Designing an antibody Fv against a bacterial ThiamineS protein

The starting design is an antibody Fv whose heavy and light chains both rest against the target, a bacterial ThiamineS protein. All structures and binding effects here are model predictions, and experiments might disagree.

Target: MKIEVKLFANFREFLPPESNGYSVFLDVETGTTIGRVLEILKIPESIPMLTLVNGIHRKFQDTMQAGDVLSLFPPVAGG

Starting design: VH: QVQLQETGGGLVQPGGSMKISCVTSGFTLSDYFMSWVRQSPGKGLEWVAEIFSKEFGWTTYYAPSVKGRFTVSRDDSQNMVYLQMNNLRAEDTGIYYCAQNKDEGGALEYWGQGTTVTVSS VL: DIVLTQTPLTLPVSPGQRATISCRASQSRKKYSSLLVNWYQQKPGQPPKLLVHANKNLASGVPARFSGSGSGTDFTLTIHPVEPEDFATYYCQQDTYLPYTFGGGTKLEIK

Modelled complex:
């Protein structure tokens, strides 16, 4: 299944060099979790982050669906 | 046609407060990230703050030099972006630009003409 | 913070020539494999104008004589051929790491 991953601010360093600069499309297996997507992109789970799927906050154990847009960005300033 | 207009600048004493505004038109503000950037002869261009669109929960980010003193906010229904500046210092002096971020990135596609903030005793 | 160093500070060129402006990022971060760098043009009394975003993509309405390139920590804005309206100050900006930072500028001057 195909998903889009948008990486913001400090997370942009994990995009492939030839991406459009803001996102990457991945082909992943059905049942793939957000945590598994982080592994595929080599993003450490220890980095503080907010994770949104289609604009809604989700957790690392939640599964992705075909056509989903996953967005990762640092927590608000001050935190 | 995208238009951004900053207002509310002026002279303020060190330690004072000021709120500047950005009036927007020609786009649906709630769909866009917005930023504040300032420019001064001594420091050049300096990113100040960013506020995400509604889809991303209006999340905010600040430069370390202003964190804890400045607050960016928006009123999407009024087409307004704001910057509340507290405990102002001489080094905060400059031209403050409101800008529309491109494609949920940090590139700034449209800029206002700027409003001048002068912090002087 | 990522420091962006632009060279040269002042670049005299004649119309019709090629101008090449360099932006180099500091090496202070792990996983520094792909910074995203944007380029702006600024004329006196005006705000900056976006020319290039994400290293190489031209902003809307920007003429094809402008091009961006580079990767890692070394980035270049090229103008060929230089036109009279291109004499201005040019800034690079990185938007990969908070805080976003700008270069100090390169003034393109008529030779």
């Amino acid at each position: 299944m195909k998903i889009e991953v948008k990486l913001f601010a400090n997370f942009r360093e994990f995009l492939p060099p030839e991406s459009n600069g803001y996102s990457v499309f991945l082909d992943v297996e059905t049942g793939t979790t957000i945590g598994r997507v982080l592994e595929i992109l080599k993003i450490p789970e220890s980095i503080p982050m907010l994770t949104l799927v289609n604009g809604i906050h989700r957790k690392f154990q939640d599964t992705m669906q075909a056509g989903d847009v996953l967005s990762l960005f640092p927590p608000v300033a001050g935190g | 046609q995208v238009q951004l207009q900053e207002t509310g600048g002026g002279l303020v004493q060190p330690g004072g407060s000021m709120k500047i505004s950005c009036v927007t038109s020609g786009f649906t503000l709630s769909d866009y990230f917005m930023s504040w950037v300032r420019q001064s002869p001594g420091k050049g261009l300096e990113w100040v703050a960013e506020i995400f669109s509604k889809e991303f929960g209006w999340t905010t980010y600040y430069a370390p030099s202003v964190k804890g003193r400045f607050t960016v906010s928006r009123d999407d229904s009024q087409n307004m972006v704001y910057l509340q500046m507290n405990n102002l210092r001489a080094e905060d002096t400059g031209i403050y630009y409101c800008a529309q971020n491109k494609d949920e990135g940090g590139a700034l596609e449209y800029w206002g003409q700027g409003t001048t903030v002068t912090v002087s005793s | 913070d990522i420091v962006l160093t632009q060279t040269p500070l002042t670049l005299p060129v004649s119309p019709g020539q090629r101008a090449t402006i360099s932006c180099r990022a500091s090496q202070s971060r792990k996983k520094y494999s792909s910074l995203l760098v944007n380029w702006y043009q600024q004329k006196p009394g005006q705000p900056p104008k976006l020319l290039v975003h994400a290293n190489k993509n031209l902003a809307s309405g920007v003429p094809a004589r402008f091009s961006g390139s580079g990767s890692g920590t070394d980035f270049t804005l090229t103008i060929h051929p230089v036109e009279p309206e291109d004499f201005a100050t040019y800034y690079c900006q990185q938007d990969t790491y908070l805080p976003y930072t700008f270069g100090g500028g390169t003034k393109l001057e008529i030779k």

Residues are numbered sequentially along each chain. Heavy-chain Phe33, Phe52 and Phe56 gather around target Phe8, the latter two also touching target Phe73, while heavy-chain Glu104 forms a salt bridge with target Lys6. The light chain lies along target Ala9, Asn10, Arg12 and Glu13. Each candidate is built from, and compared with, the best design so far, called the template.

What do light-chain Lys30Glu and Ser33Thr do? Result: They are predicted to diminish binding. In the template, Lys30 grazes target Glu13 and Ser33 has no lasting contact. A glutamate might repel Glu13, but the candidate's placement is too uncertain to tell.

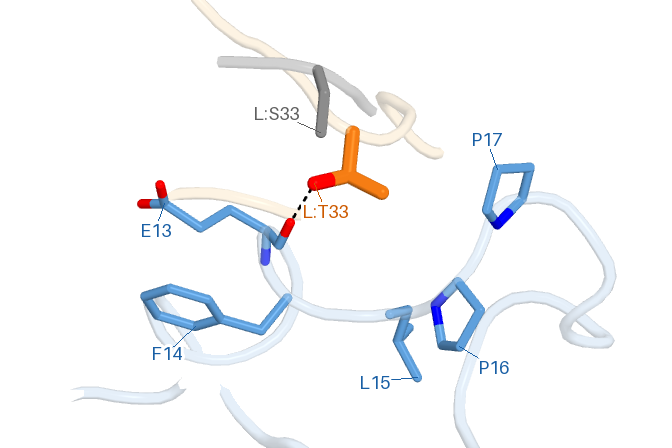
Light-chain Ser33Thr near target Glu13 to Pro17, with the old side chain gray, the new one orange and target residues blue. Each close-up shows one of several predicted models, with close polar atoms joined by dashes; only those that persist from model to model count as bonds in the text.

How does heavy-chain Gly57Leu with light-chain Lys31Pro fare? Result: The pair is predicted to boost binding greatly and becomes the template. In CDR-H2, leucine reaches target His57 where glycine had no stable contact. In CDR-L1, proline gives up lysine's contact with target Glu13. Both edits could stiffen their loops, and the Fv repositions, so neither earns sole credit.

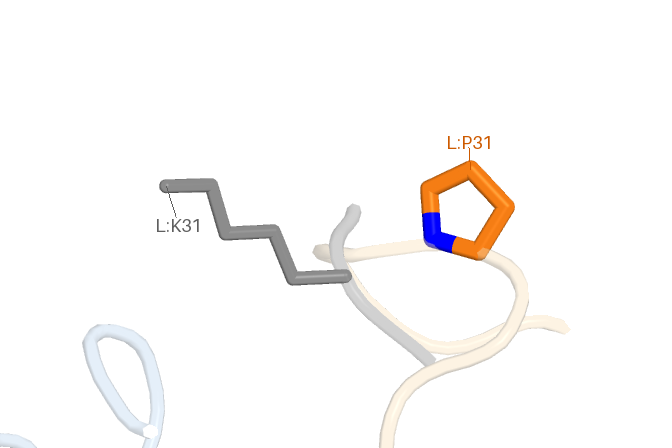
Light-chain Lys31Pro, with the old binder laid onto the new pose and no target residue close enough to draw.

What follows from heavy-chain Glu104Asp and light-chain Lys30Pro? Result: These edits are predicted to diminish binding. The shorter acid in CDR-H3 still touches target Phe8 but loses the salt bridge to Lys6. Proline cannot make lysine's hydrogen bonds to the backbone of target Glu13 and Leu15. Either loss could matter.

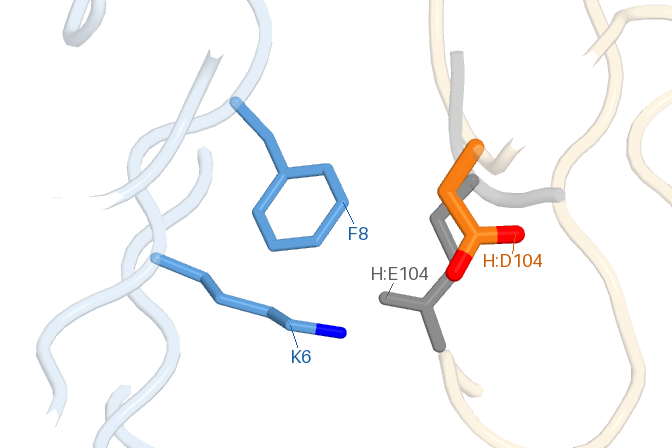
Heavy-chain Glu104Asp beside target Lys6 and Phe8.

What about heavy-chain Glu104Pro with light-chain Tyr97Ile? Result: This candidate is predicted to diminish binding. Proline stays against target Phe8 but has no charge to pair with Lys6. In CDR-L3, isoleucine only brushes target Asn10, whereas the tyrosine ring lay against Arg12 and Glu13.

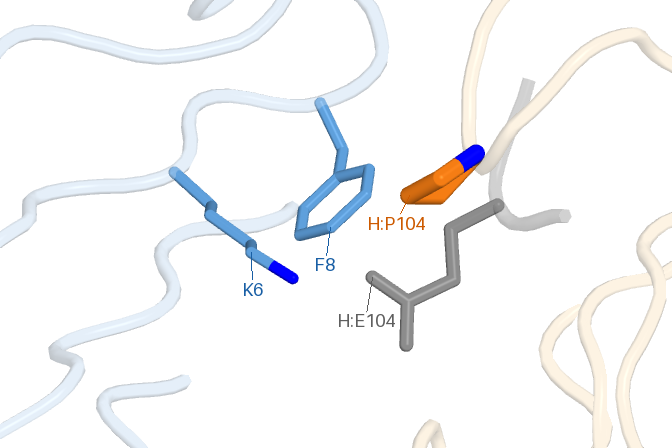
Heavy-chain Glu104Pro beside target Lys6 and Phe8.

How do heavy-chain Phe52Leu and Glu104Asp combine? Result: Together they are predicted to diminish binding. Leucine retains the contacts with target Phe8 and Phe73, and aspartate holds target Lys6 but leaves Phe8. The Fv shifts, pulling heavy-chain Tyr61 off target Ala9 and Ala77 while making contacts elsewhere, so no single cause stands out.

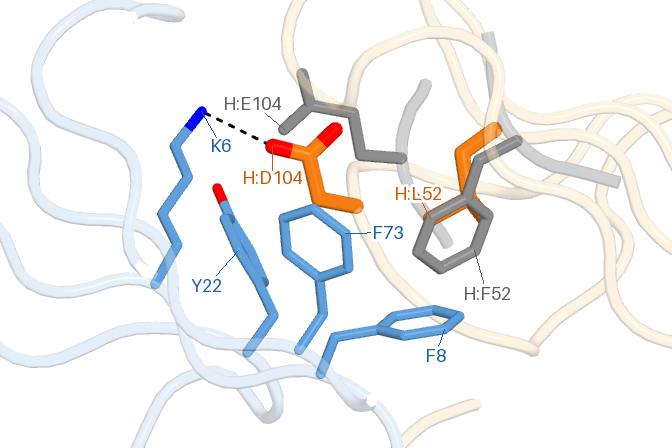
Heavy-chain Glu104Asp and Phe52Leu with target Lys6, Phe8, Tyr22 and Phe73.

What happens with heavy-chain Phe56Trp and light-chain Tyr97Asp? Result: They are predicted to diminish binding sharply. No reliable placement emerges, so explanations are tentative. Tryptophan may be too bulky where phenylalanine met target Phe8 and Phe73, and aspartate puts negative charge where tyrosine touched target Glu13.

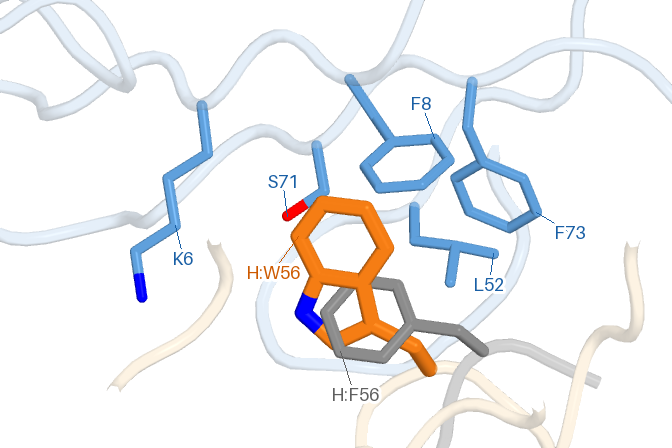
Heavy-chain Phe56Trp among target Lys6, Phe8, Leu52, Ser71 and Phe73.

And heavy-chain Phe56Tyr with light-chain Thr96Asp? Result: Predicted binding is about the same, and the template stays. Tyrosine preserves the ring contacts with target Phe8 and Phe73 and adds Ser71, suggesting room for a hydroxyl. Aspartate, like threonine, only skims the target near Ala9 and Arg12.

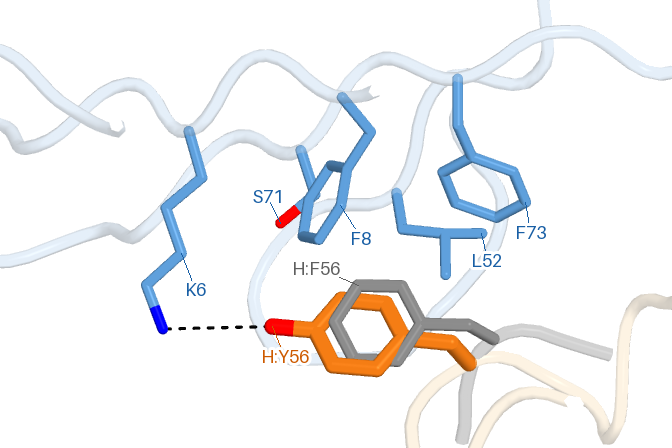
Heavy-chain Phe56Tyr among target Lys6, Phe8, Leu52, Ser71 and Phe73.

What comes of light-chain Asp95Leu and Leu98Gly? Result: They leave predicted binding essentially unchanged, so neither is kept. Position 95 loses hydrogen bonds to target Arg12 and Tyr22, and position 98 lets go of target Ala9 and Asn10. The Fv settles differently, and new hydrogen bonds from light-chain Thr96 to target Glu13 and light-chain Tyr100 to target Arg12 may compensate.

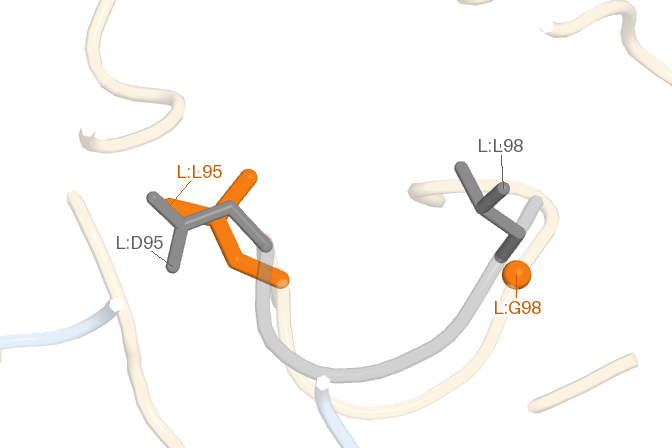
Light-chain Asp95Leu and Leu98Gly, with the old binder laid onto the new pose and no target residue close enough to draw.

How does heavy-chain Glu104Ile with light-chain Asp95Asn compare? Result: Removing both acids is predicted to diminish binding. Isoleucine touches target Lys6 and Phe8 but cannot form a salt bridge. Asparagine keeps the backbone hydrogen bond to target Arg12 and loses Tyr22. Nonpolar contact may be a poor substitute for charge pairing at Lys6.

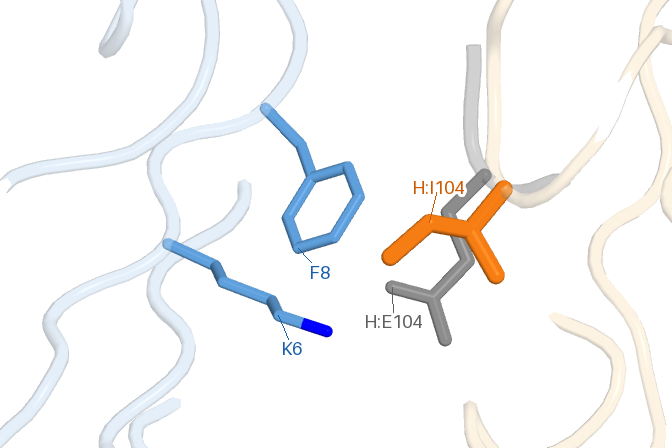
Heavy-chain Glu104Ile beside target Lys6 and Phe8.

What do light-chain Ser34Arg and Leu36Phe bring? Result: They are predicted to boost binding substantially, and both enter the template. Serine hardly reached the target, whereas arginine lies against target Glu13 and Pro17 and hydrogen-bonds to the backbone of Leu15 and Pro16. Phenylalanine keeps leucine's contact with target Gly21 and trades Tyr22 for Arg12 and Leu15. The Fv shifts, and the larger side chains probably fit this target loop more fully.

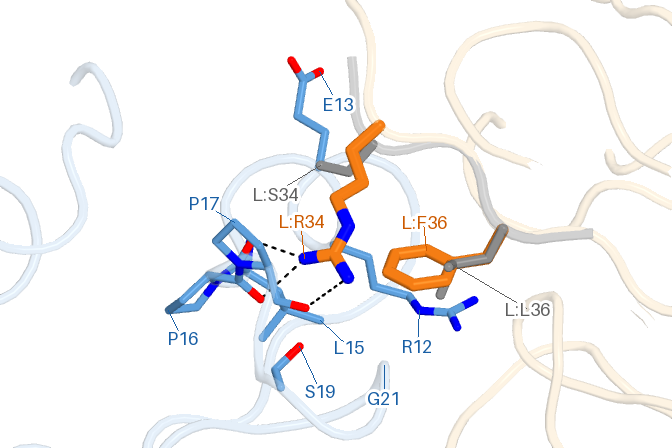
Light-chain Ser34Arg and Leu36Phe near target Arg12, Glu13, Leu15, Pro16, Pro17 and Gly21, with the old binder laid onto the new pose.

What is the effect of heavy-chain Gly105Gln and light-chain Tyr97Phe? Result: The combination is predicted to diminish binding. Glutamine reaches target Arg12, where glycine merely grazed Tyr22. Phenylalanine still touches target Asn10 and Glu13 but, lacking a hydroxyl, drops the hydrogen bond to Glu13. That loss or the added bulk in CDR-H3 may be responsible.

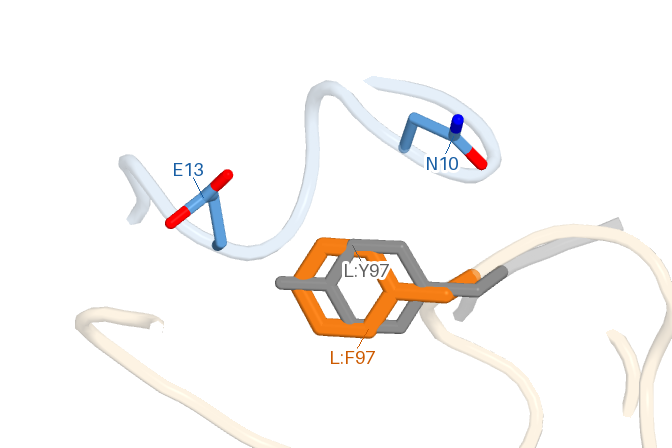
Light-chain Tyr97Phe beside target Asn10 and Glu13.

How about heavy-chain Gly105Leu with light-chain Asp95Ser? Result: This pair is predicted to diminish binding severely. Leucine gains contact with target Tyr22, but serine keeps only the backbone hydrogen bond to target Arg12, losing the salt bridge that Asp95 makes in this template. Light-chain Phe36 also leaves Arg12, suggesting a wider disturbance.

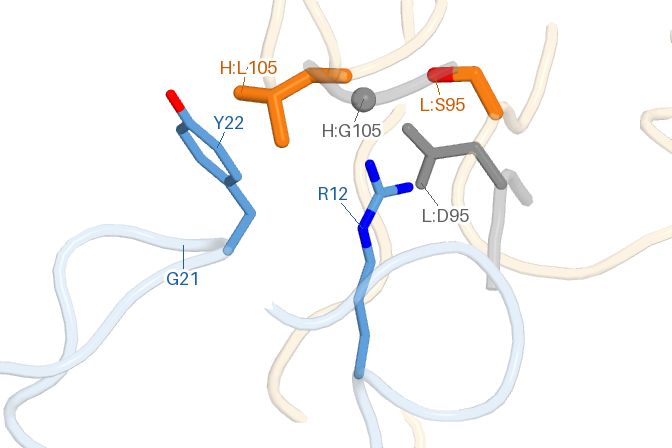
Heavy-chain Gly105Leu and light-chain Asp95Ser near target Arg12, Gly21 and Tyr22.

Where do light-chain Asp95Gln and Tyr100Met lead? Result: They are predicted to diminish binding greatly. Glutamine adds a hydrogen bond to the backbone of target Gly21 but forfeits the salt bridge to Arg12. Position 100 is marginal with either side chain. The acid at 95 seems to matter once it pairs with Arg12, which it did not when leucine was tolerated there.

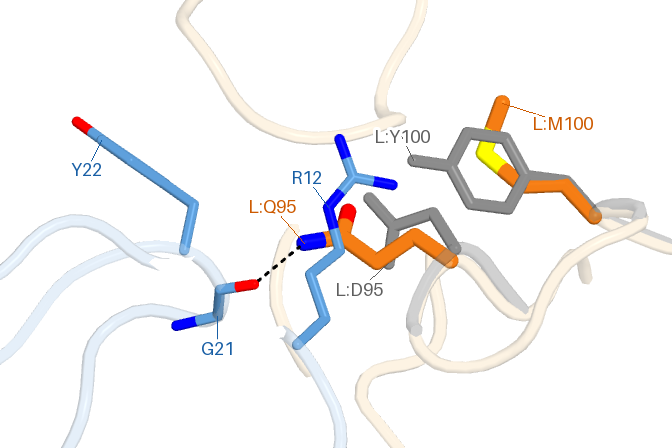
Light-chain Asp95Gln and Tyr100Met near target Arg12, Gly21 and Tyr22, with the old binder laid onto the new pose.

What about heavy-chain Phe52Leu with light-chain Asn57Phe? Result: These edits are predicted to boost binding and are carried forward. Leucine keeps target Phe8 and releases Phe73, while heavy-chain Glu50 gains Phe8 and heavy-chain Glu55 forms a salt bridge with target Lys6. In CDR-L2, phenylalanine rests on target Asn20, which asparagine scarcely reached. Phe52Leu earlier appeared in a poorer candidate, so its value may depend on context.

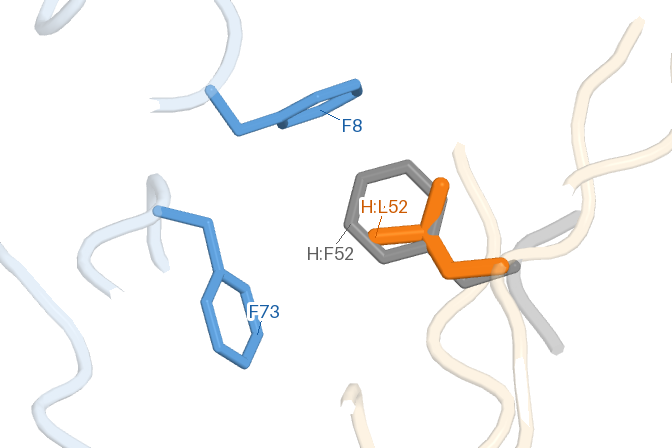
Heavy-chain Phe52Leu beside target Phe8 and Phe73.

How do heavy-chain Leu52Trp and light-chain Ser33Gly perform? Result: They are predicted to diminish binding. Tryptophan spans target Phe8 and Phe73, and glycine gains a backbone hydrogen bond to target Glu13, which serine only brushed. However, heavy-chain Glu50 loses target Phe8 and heavy-chain Glu55 loses target Lys6, perhaps because the large ring displaces its neighbors.

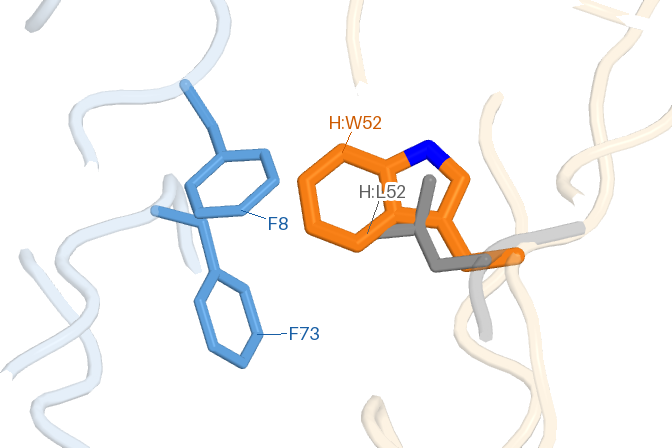
Heavy-chain Leu52Trp beside target Phe8 and Phe73.

What does heavy-chain Glu104Asp do alongside light-chain Tyr32Lys? Result: Predicted binding holds roughly steady, and the template stands. Aspartate packs less against target Lys6 but preserves the salt bridge, so either acid appears workable here. Position 32 remains at the fringe of target Glu13.

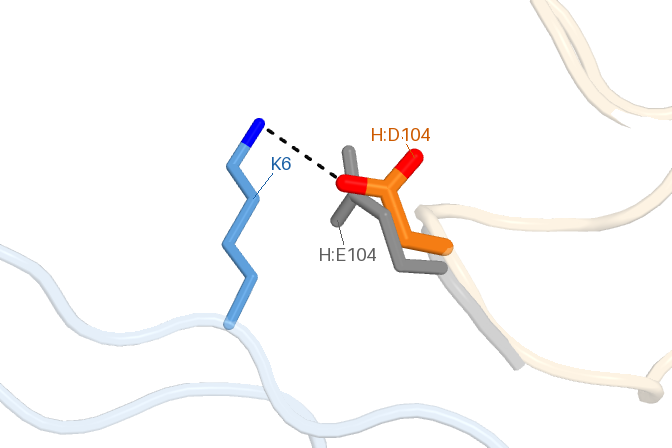
Heavy-chain Glu104Asp beside target Lys6.

And heavy-chain Leu52Trp with light-chain Lys30Gly? Result: This candidate is predicted to diminish binding sharply. Tryptophan again touches target Phe8 and Phe73, and the same heavy-chain Glu50 and Glu55 contacts disappear. Glycine gains a backbone hydrogen bond to target Glu13, where lysine had no persistent contact. The contacts do not explain the steeper fall.

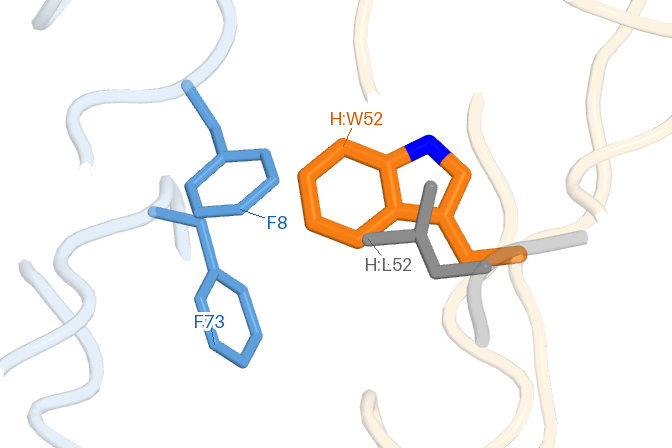
Heavy-chain Leu52Trp next to target Phe8 and Phe73.

What follows from heavy-chain Leu57Phe and light-chain Phe36Leu? Result: They are predicted to diminish binding greatly. Heavy-chain position 57 touches target Leu52 with either side chain, but the salt bridge from heavy-chain Glu55 to target Lys6 breaks. Light-chain Leu36 keeps target Gly21 and loses Arg12 and Leu15, suggesting that the ring fills this spot better.

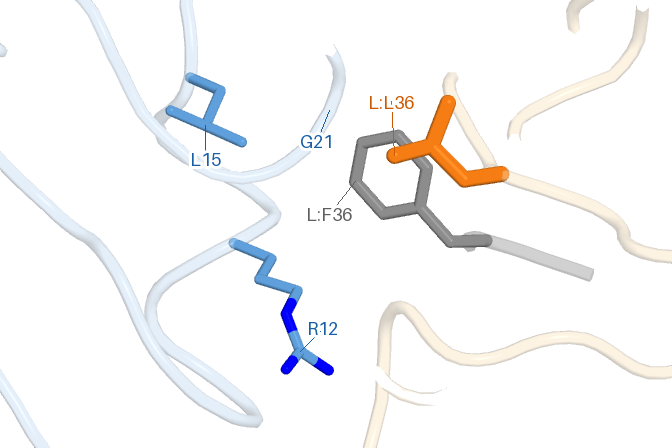
Light-chain Phe36Leu near target Arg12, Leu15 and Gly21.

The best design overall carries heavy-chain Phe52Leu and Gly57Leu with light-chain Lys31Pro, Ser34Arg, Leu36Phe and Asn57Phe. It is predicted to bind far better than the start, with a confidently modelled interface.

Final design: VH: QVQLQETGGGLVQPGGSMKISCVTSGFTLSDYFMSWVRQSPGKGLEWVAEILSKEFLWTTYYAPSVKGRFTVSRDDSQNMVYLQMNNLRAEDTGIYYCAQNKDEGGALEYWGQGTTVTVSS VL: DIVLTQTPLTLPVSPGQRATISCRASQSRKPYSRLFVNWYQQKPGQPPKLLVHANKFLASGVPARFSGSGSGTDFTLTIHPVEPEDFATYYCQQDTYLPYTFGGGTKLEIK

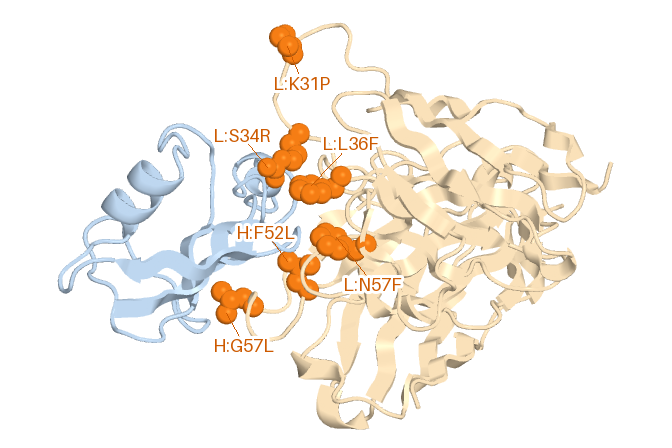
The whole final complex, with the target pale blue, the binder pale orange and side chains that differ from the start as orange spheres.

Because the edits came in pairs, single-position preferences are inferences. On the target's strands, the predictions favor moderately sized hydrophobic side chains: heavy-chain Phe33, Leu52 and Tyr61 around target Phe8, phenylalanine or tyrosine at heavy-chain 56 against target Phe73, and heavy-chain Leu57 against target Leu52. They also favor acids facing the target's positive charges, with heavy-chain Glu55 and an acid at 104 pairing with target Lys6, and light-chain Asp95 with target Arg12.

Along the target's helix and following loop, the predictions favor light-chain Tyr97 hydrogen-bonding to target Glu13, light-chain Arg34 reaching the target's backbone, and light-chain Phe36 and Phe57 providing broad ring surfaces, with proline at light-chain 31. They argue against tryptophan at heavy-chain 52 or 56, larger residues in place of heavy-chain Gly105, replacing light-chain Tyr97, and giving up a salt bridge to target Lys6 or Arg12 for extra packing.